# A nanobody against an Asp23/Gls24 family protein

The surface covered by the starting nanobody was mostly β-strand, with small and branched hydrophobic side chains set among polar and acidic ones. It also took in a lysine on a helix, an arginine on a loop and the isoleucine that ends the chain shown. The target was an Asp23/Gls24 family envelope stress response protein from Bacillota, and the sequence may represent one domain of it.

Target sequence: MKEFVGGSCYVANEVIDTVIAQAAAKVEGVSQVRGYDAKNGRLKSHYDKLIQTESQDGHLITALTLSVSRDAVIKDVVYQAQVAIKEEVESMFGLVCDRVDVVVI

Starting nanobody (VHH): DVQLVESGGGLVQPGGSLRLSCAASGRIYDDDFIGWFRQAPGKAREFVVAIRRDGKIADAVSLEGRFTISRDNAKNTVYLQINSLRPEDTAVYYCASFLEEEIGRLILGSGYAYWGQGTLVTVSS

Predicted complex (target, then binder):
């Protein structure tokens, strides 16, 4: 069980997490974003363990897990996903995206 | 009730290689990852790579191809081969065992894992 040390805004995270997942899913070479249902364009029921986002004072960091197509260059796909997520989050929410951590599975 | 023991750290020159080992004991389930985090002086702990018993790999750092993880299931031991070492690879490397769903929390500085004591890798001329 995670020990609660301080407060964060988890409701805002669901909206932001949807945008993050959608931005990543649009990147050529991304085959799956874990926790995201691309067919229906929405987060899965238990997505919050698979996409982790923290925002405070206008700044945001996020960690997500994705799969890359067999023929794609993983390094390039991950970079493009990080750029896409940063640009979309900053554009849509006016936040400063400090870090996008990507795990490839 | 899971114990993890790292070995193989040391001092190397830039461009060199090291192989780290993590010997695991205790109750480890088929869907648990065992892998590596590292913490450089003055920096946050960083996920590197992990492997599951079936060979599935979760990877954050080997995007440059310098870090290769492998597993010997008979010995319950996980290996990290680090090639083309750079000064920025200097860190304490920690073996960890965790569920896949903990990866995001662990990267952000929380979450649940079993941890080894760490092994120091120093890259300097």
């Amino acid at each position: 069980m995670k020990e609660f040390v301080g407060g964060s805004c988890y409701v805002a995270n669901e909206v932001i997490d949807t945008v993050i997942a959608q931005a990543a899913a649009k990147v050529e070479g991304v085959s799956q974003v874990r926790g995201y249902d691309a067919k229906n364009g929405r987060l899965k029921s238990h997505y919050d363990k698979l996409i982790q986002t923290e925002s405070q004072d206008g700044h945001l960091i996020t960690a997500l897990t994705l799969s890359v197509s067999r023929d794609a260059v993983i390094k390039d796909v991950v970079y493009q996903a990080q750029v896409a997520i940063k640009e979309e989050v900053e554009s849509m929410f006016g936040l400063v995206c400090d870090r996008v951590d990507v795990v490839v599975i | 009730d899971v114990q993890l023991v790292e070995s193989g750290g040391g001092l190397v020159q830039p461009g060199g290689s090291l192989r780290l080992s993590c010997a695991a004991s205790g109750r480890i389930y088929d869907d648990d990852f065992i892998g590596w985090f590292r913490q450089a002086p003055g920096k946050a702990r960083e996920f590197v790579v992990a492997i599951r018993r079936d060979g599935k790999i979760a990877d954050a750092v080997s995007l440059e191809g310098r870090f290769t993880i492998s597993r010997d299931n008979a010995k319950n031991t996980v290996y990290l081969q680090i090639n083309s070492l750079r000064p920025e690879d200097t860190a304490v490397y920690y073996c960890a065992s965790f569920l896949e769903e903990e990866i995001g929390r662990l990267i952000l500085g929380s979450g649940y894992a079993y941890w080894g004591q760490g092994t120091l890798v120093t890259v300097s001329s």

All structures and effects on binding described here came from computational prediction, not from laboratory measurement. Residues are numbered sequentially along each chain, without an antibody numbering scheme. Each trial mutated the best binder so far, called the reference, and was compared with it. Mutations were carried forward only where stated.

## CDR2 and CDR3 along the target's strands

Trial 1 evaluated Leu99→Ser in CDR3, where the leucine had no steady contact with the target. This binder was predicted to bind more weakly than the reference. It could not be placed on the target with confidence, so contacts did not explain the loss. The leucine may have supported the loop from within the nanobody.

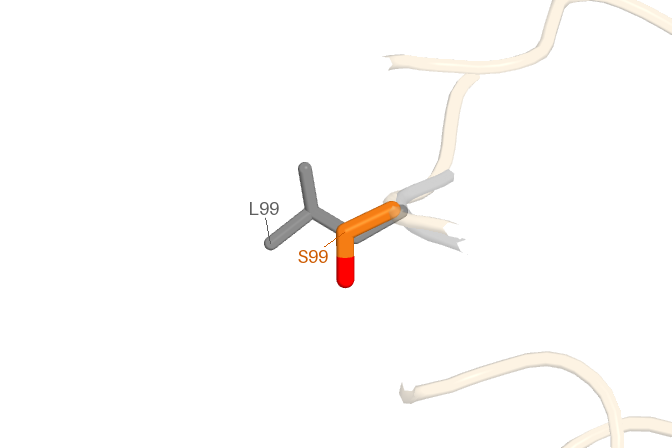
Leu99→Ser, with no target residue near enough to draw; close-ups show the old side chain in gray, the new one in orange and any target residues in blue. Only one of the repeated predictions is pictured each time, with dashes for its possible hydrogen bonds; the discussion ignores those that don't recur across predictions.

Trial 2 combined Ile57→Phe + Ile107→Phe. Ile57 in CDR2 had grazed target Val104 and Ile105, while Ile107 in CDR3 had rested against target Ala63 and Asp101. The variant showed greatly reduced predicted binding. No reliable arrangement of the complex emerged. An aromatic ring may have fitted poorly at either site, but this trial could not separate the two.

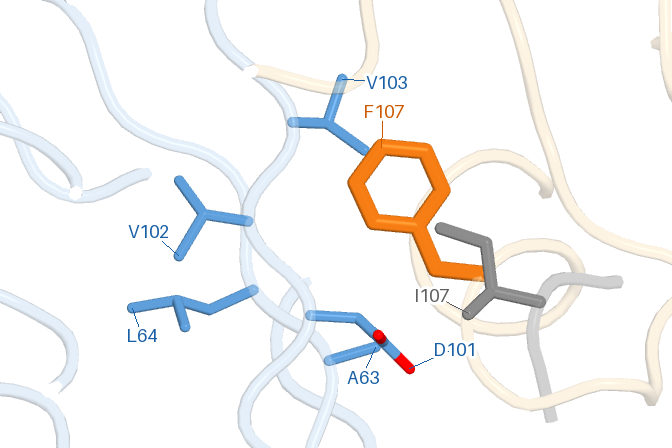
Ile107→Phe, with the variant laid onto the earlier design's pose, beside target Ala63, Leu64, Asp101, Val102 and Val103.

Trial 3 combined Lys56→Leu + Ser110→Arg. Lys56 in CDR2 had lain against target Ile105, close to the like charge of target Arg34, and Ser110 in CDR3 had made no lasting contact. Predicted binding after the two mutations improved, and this design became the reference. Leu56 kept the Ile105 contact, and Arg110 lay against target Glu54 and formed a salt bridge with it. The binder's framework Val61 also gained a contact with target Ile74. Removing a repulsion and adding a charge pair could both have helped, though neither mutation was tried alone.

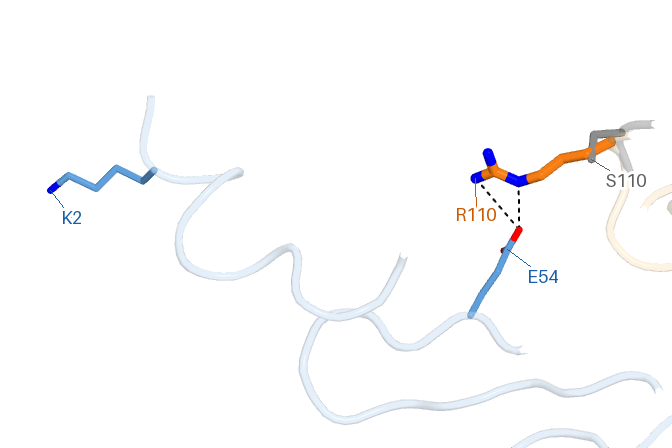
Ser110→Arg, shown with target Lys2 and Glu54.

## Acidic residues in CDR3

Trial 4 evaluated Glu100→Gln. The glutamate had formed a salt bridge with target Arg34 and leaned on target Ile105. This binder was predicted to bind far more weakly than the reference, and its position on the target became uncertain. Glutamine has nearly the shape of glutamate but no charge, which suggested that the attraction to Arg34 mattered.

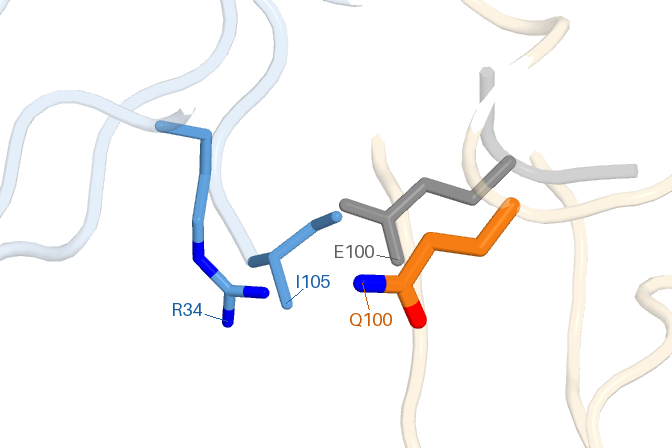
Glu100→Gln, shown with target Arg34 and Ile105.

Trial 5 made Glu101→Tyr at the next position, where the glutamate had sat against target Lys49. The variant showed reduced binding in the prediction. The tyrosine still touched Lys49, so no lost contact accounted for the result. An acidic side chain may have suited the nearby positive charge better, even without a salt bridge.

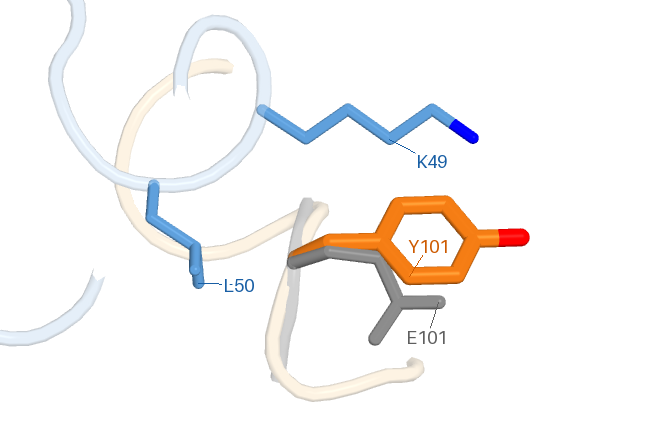
Glu101→Tyr, shown with target Lys49 and Leu50.

## CDR2 beside the end of the target chain

Trial 6 introduced Ala58→Trp, replacing a methyl group that had rested on target Ile105. Computed binding after this mutation fell sharply. The variant had no well-defined docking position. The neighbouring binder residue, Asp59, had made a backbone hydrogen bond with target Val104, and a bulky indole probably could not fit where the two chains ran so close.

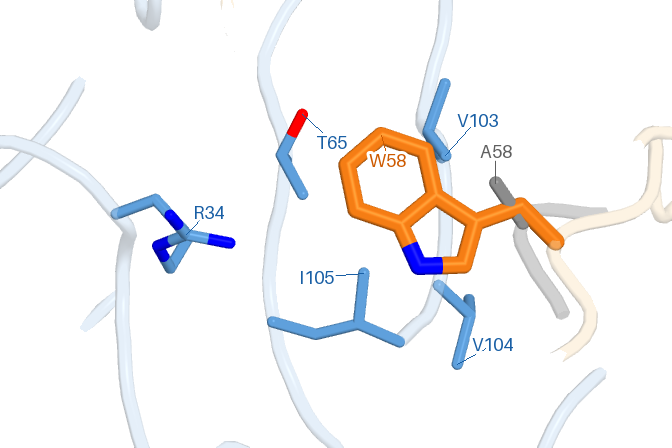
Ala58→Trp, shown with target Arg34, Thr65, Val103, Val104 and Ile105.

Trial 7 evaluated Ile57→Thr, at the residue that had only brushed target Val104 and Ile105. This binder was expected to bind much more weakly than the reference. Threonine made the same faint contacts, which left the loss unexplained. It keeps isoleucine's β-branch but is smaller and more polar, so it may have weakened the packing that held CDR2 in shape.

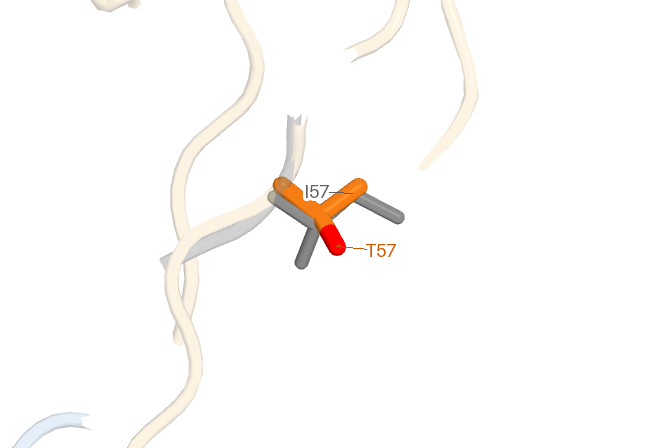
Ile57→Thr, with no target residue close enough to be drawn.

Trial 8 made Ile57→Tyr at the same lightly touching position. The variant showed a large drop in predicted binding and could not be docked reliably. With both a smaller and a larger replacement faring badly, the nanobody seemed to depend on isoleucine's particular shape and hydrophobicity here.

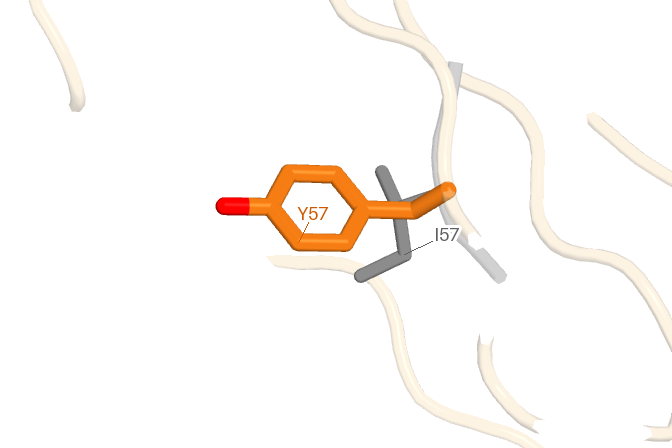
Ile57→Tyr, with no target residue within drawing distance.

## CDR1 and CDR3 around target Gln52 and Ile105

Trial 9 introduced Arg105→Tyr in CDR3, where the binder's arginine had lain along target Gln52. Modelled binding after the mutation was much reduced. The tyrosine touched both Gln52 and target Lys49, so the contacts offered no clear cause. A rigid ring may have suited this polar patch less well than a long, flexible side chain.

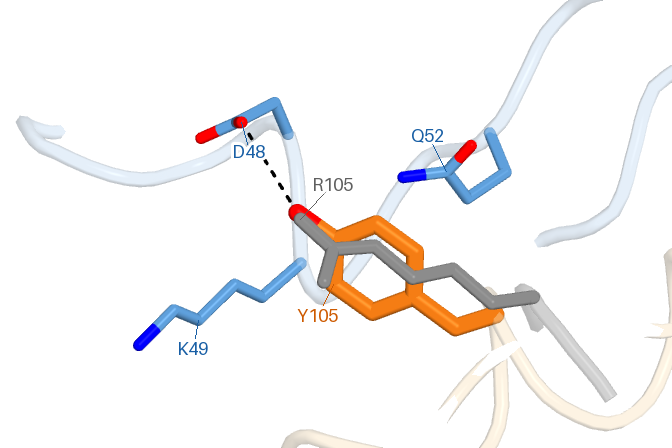
Arg105→Tyr, shown with target Asp48, Lys49 and Gln52.

Trial 10 evaluated Phe33→Arg in CDR1, whose phenylalanine had made only glancing contact with target Ile105. This binder was predicted to bind far more weakly than the reference. No trustworthy placement was found for it. The ring may have packed among the binder's own loops, where a charged group would be hard to accommodate.

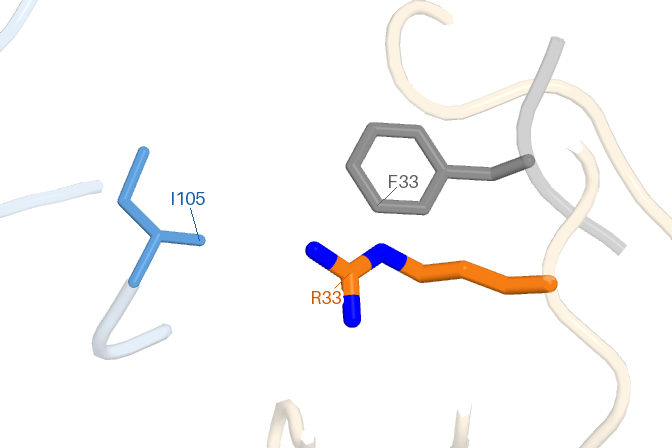
Phe33→Arg, shown with target Ile105.

Trial 11 made Glu100→Tyr, again replacing the CDR3 partner of target Arg34 and Ile105. The variant showed greatly reduced computed binding, and the geometry of its complex was unresolved. Like glutamine, tyrosine could not supply a negative charge for Arg34, and its larger surface apparently did not compensate.

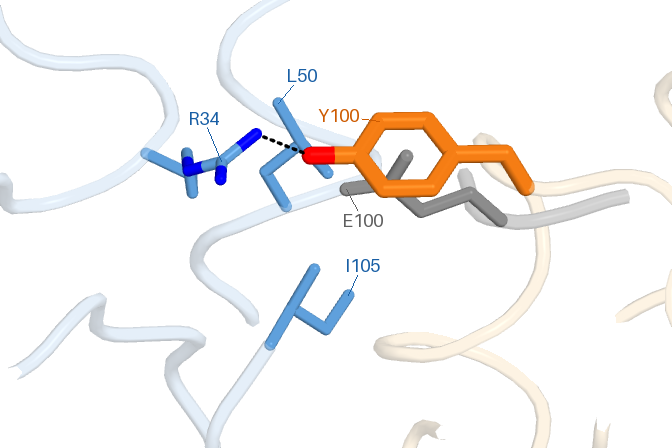
Glu100→Tyr, shown with target Arg34, Leu50 and Ile105.

Trial 12 combined Glu100→Ala + Leu108→Trp in CDR3. Glu100 had paired with target Arg34 and touched Ile105, while Leu108 had nestled among target Gln52, Glu54, Ile61 and Ala63. Predicted binding after these mutations was far lower. The nanobody had no dependable position on the target. Given the other Glu100 variants, losing the acid could have been enough, so the effect of the tryptophan remained unknown.

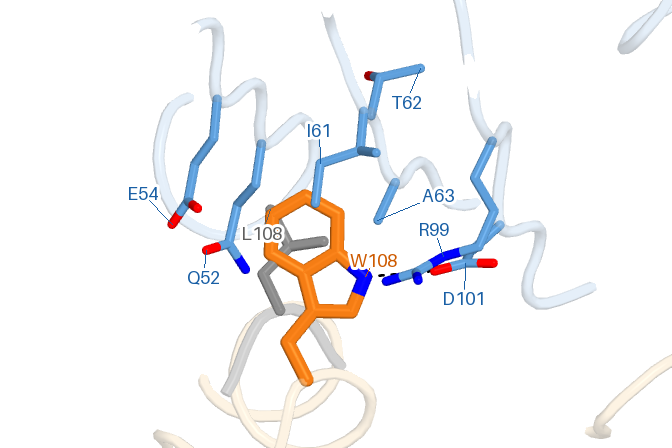
Leu108→Trp, shown with target residues including Gln52, Glu54, Ile61 and Ala63.

Trial 13 evaluated Phe33→Tyr, adding a hydroxyl to the CDR1 ring that had skimmed target Ile105. This binder was computed to bind much more weakly than the reference. The tyrosine kept that slight contact, while binder Arg105 now lay near the like charge of target Lys49. That repulsion may have contributed, but the arginine and tyrosine variants together suggested that position 33 tolerated polar groups poorly.

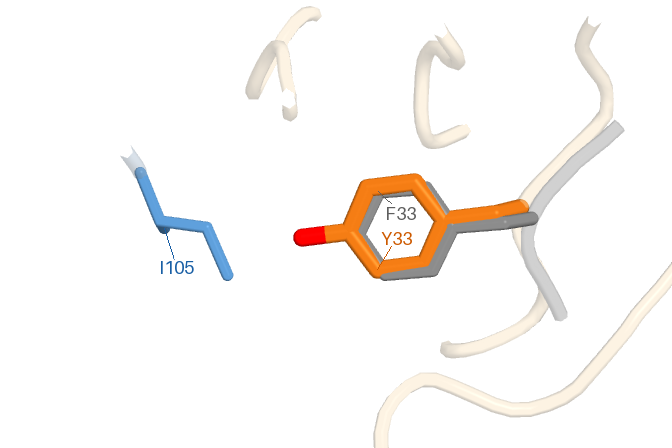
Phe33→Tyr, shown with target Ile105.

Trial 14 made Tyr29→Ser in CDR1, where the tyrosine had no consistent target contact. The variant showed improved predicted binding and became the reference. Serine made no steady contact either, so the interface did not explain the gain. An indirect effect on the conformation of CDR1 was one possibility.

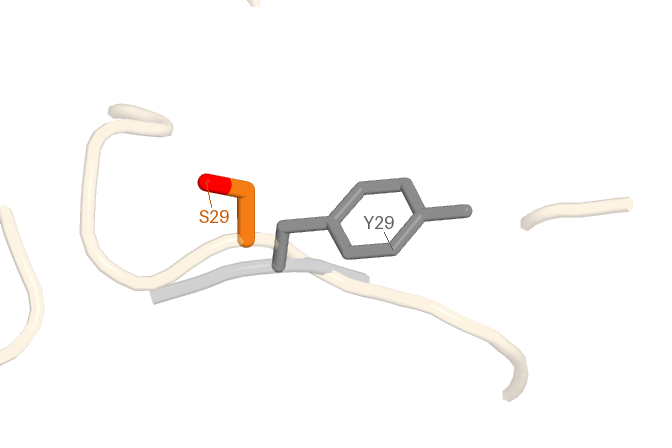
Tyr29→Ser, with no target residue near enough to show.

## CDR3 across target Lys49 to Glu54

Trial 15 introduced Gly104→Pro, where the glycine had just reached target Gln52 and Ala63. Modelled binding after the mutation improved, making this design the reference. Proline sat firmly against both residues and also against target Leu50. Its ring probably filled space that glycine had left empty, and its restricted backbone may have steadied the loop in the bound shape.

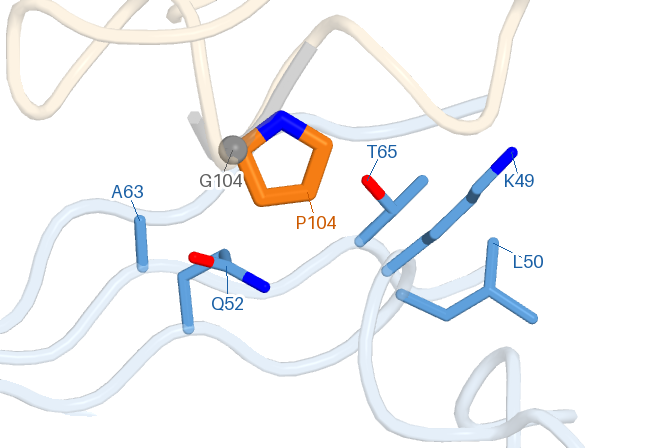
Gly104→Pro, shown with target Lys49, Leu50, Gln52, Ala63 and Thr65.

Trial 16 evaluated Glu102→Arg, reversing the charge of a residue with no stable target contact. This binder was predicted to bind more weakly than the reference. The arginine found no steady partner either, leaving no direct explanation. Longer-range repulsion from target Lys49, or altered charge interactions within CDR3, might have been responsible.

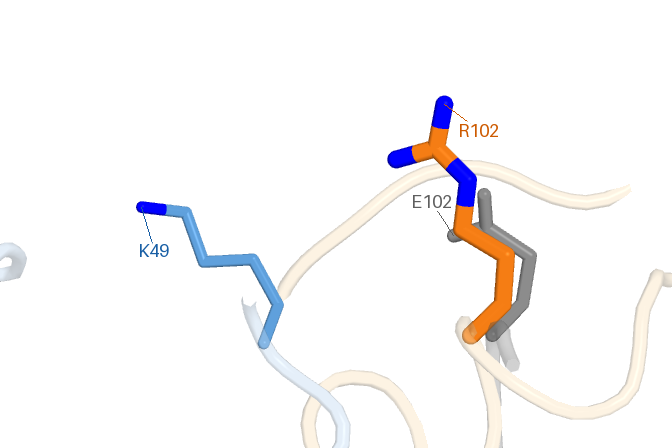
Glu102→Arg, shown with target Lys49.

Trial 17 made Arg110→Asp. In the reference, the arginine had formed a hydrogen bond with target Gln52 as well as its salt bridge with target Glu54. The variant showed reduced predicted binding. Aspartate held neither contact, as might be expected of a short, negative side chain facing a glutamate. This supported a contribution from Arg110, without establishing its share of the gain in trial 3.

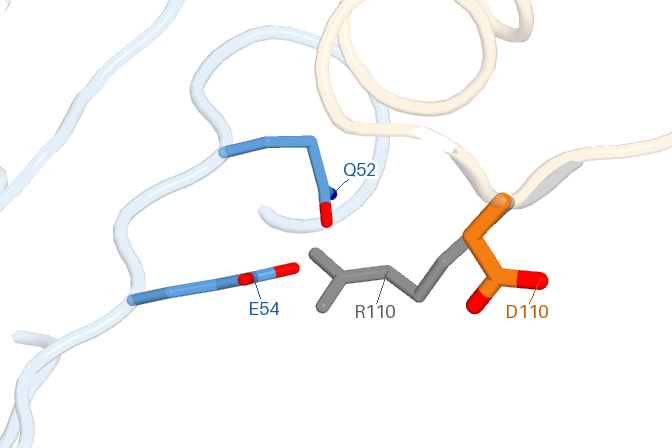
Arg110→Asp, shown with target Gln52 and Glu54.

## The backbone pairing at target Val104

Trial 18 combined Ala58→Gly + Asp59→Trp in CDR2. Ala58 had rested on target Ile105, and Asp59 had made the backbone hydrogen bond with target Val104. Computed binding after the pair of mutations was greatly reduced. Trp59 kept the hydrogen bond and pressed against target Ile74 and Val104, but binder Val61 lost its own contact with Ile74. Gly58 only grazed target Val103, Val104 and Ile105. The tryptophan may have displaced Val61, or the glycine may have loosened the fit by removing a methyl group and adding flexibility. Neither effect was isolated.

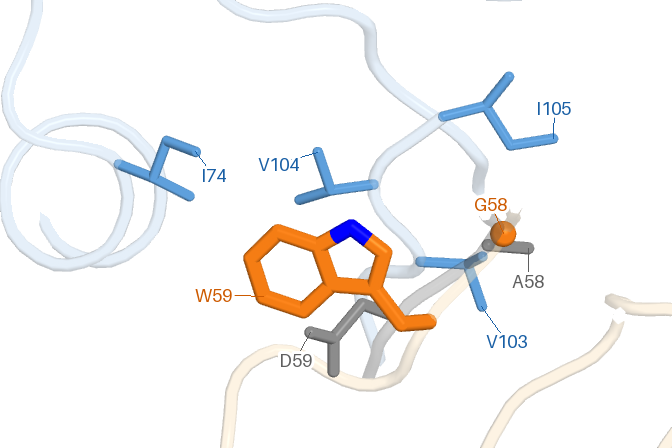
Ala58→Gly + Asp59→Trp, shown with target Ile74, Val103, Val104 and Ile105.

## The whole interface

The best design overall came from trial 15 and carried Tyr29→Ser + Lys56→Leu + Gly104→Pro + Ser110→Arg. It was predicted to bind far better than the starting nanobody, and its interface was modelled with confidence.

Final sequence: DVQLVESGGGLVQPGGSLRLSCAASGRISDDDFIGWFRQAPGKAREFVVAIRRDGLIADAVSLEGRFTISRDNAKNTVYLQINSLRPEDTAVYYCASFLEEEIPRLILGRGYAYWGQGTLVTVSS

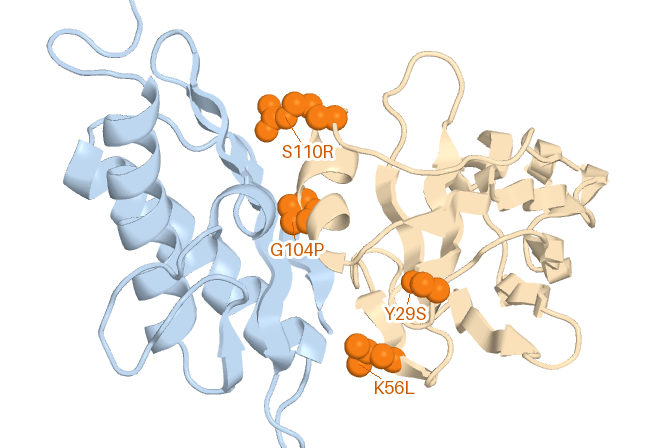
The whole final complex, with the target in pale blue, the binder in pale orange and the side chains that differ from the start as orange spheres.

The predictions favored a binder that matched two of the target's charges, with an acid at binder position 100 for target Arg34 and an arginine at 110 for target Glu54 and Gln52. Across the strands they favored aliphatic side chains from CDR3. Binder Pro104 covered target Leu50, Gln52 and Ala63, while the retained Ile103, Ile107 and Leu108 lay over the patch around target Val103, Ala63 and Ile61. Near target Lys49 and Gln52, the binder's Glu101 and Arg105 were each preferred to tyrosine.

In CDR2, the favored design placed an uncharged Leu56 and a small Ala58 against target Ile105, and the backbone of Asp59 against target Val104. The framework completed the surface, with Phe47 on target Val103 and Val61 on target Ile74, Lys75 and Val104. Away from the contacts, serine was preferred to tyrosine at binder position 29.

The predictions argued against neutralizing binder Glu100, reversing the charge at 102 or 110, and crowding position 58. Every variant that introduced a new aromatic side chain lost predicted binding, even when it gained contacts. They also favored keeping the binder's Phe33, Ile57 and Leu99, hydrophobic residues that touched the target little or not at all but may have held the binding loops in shape.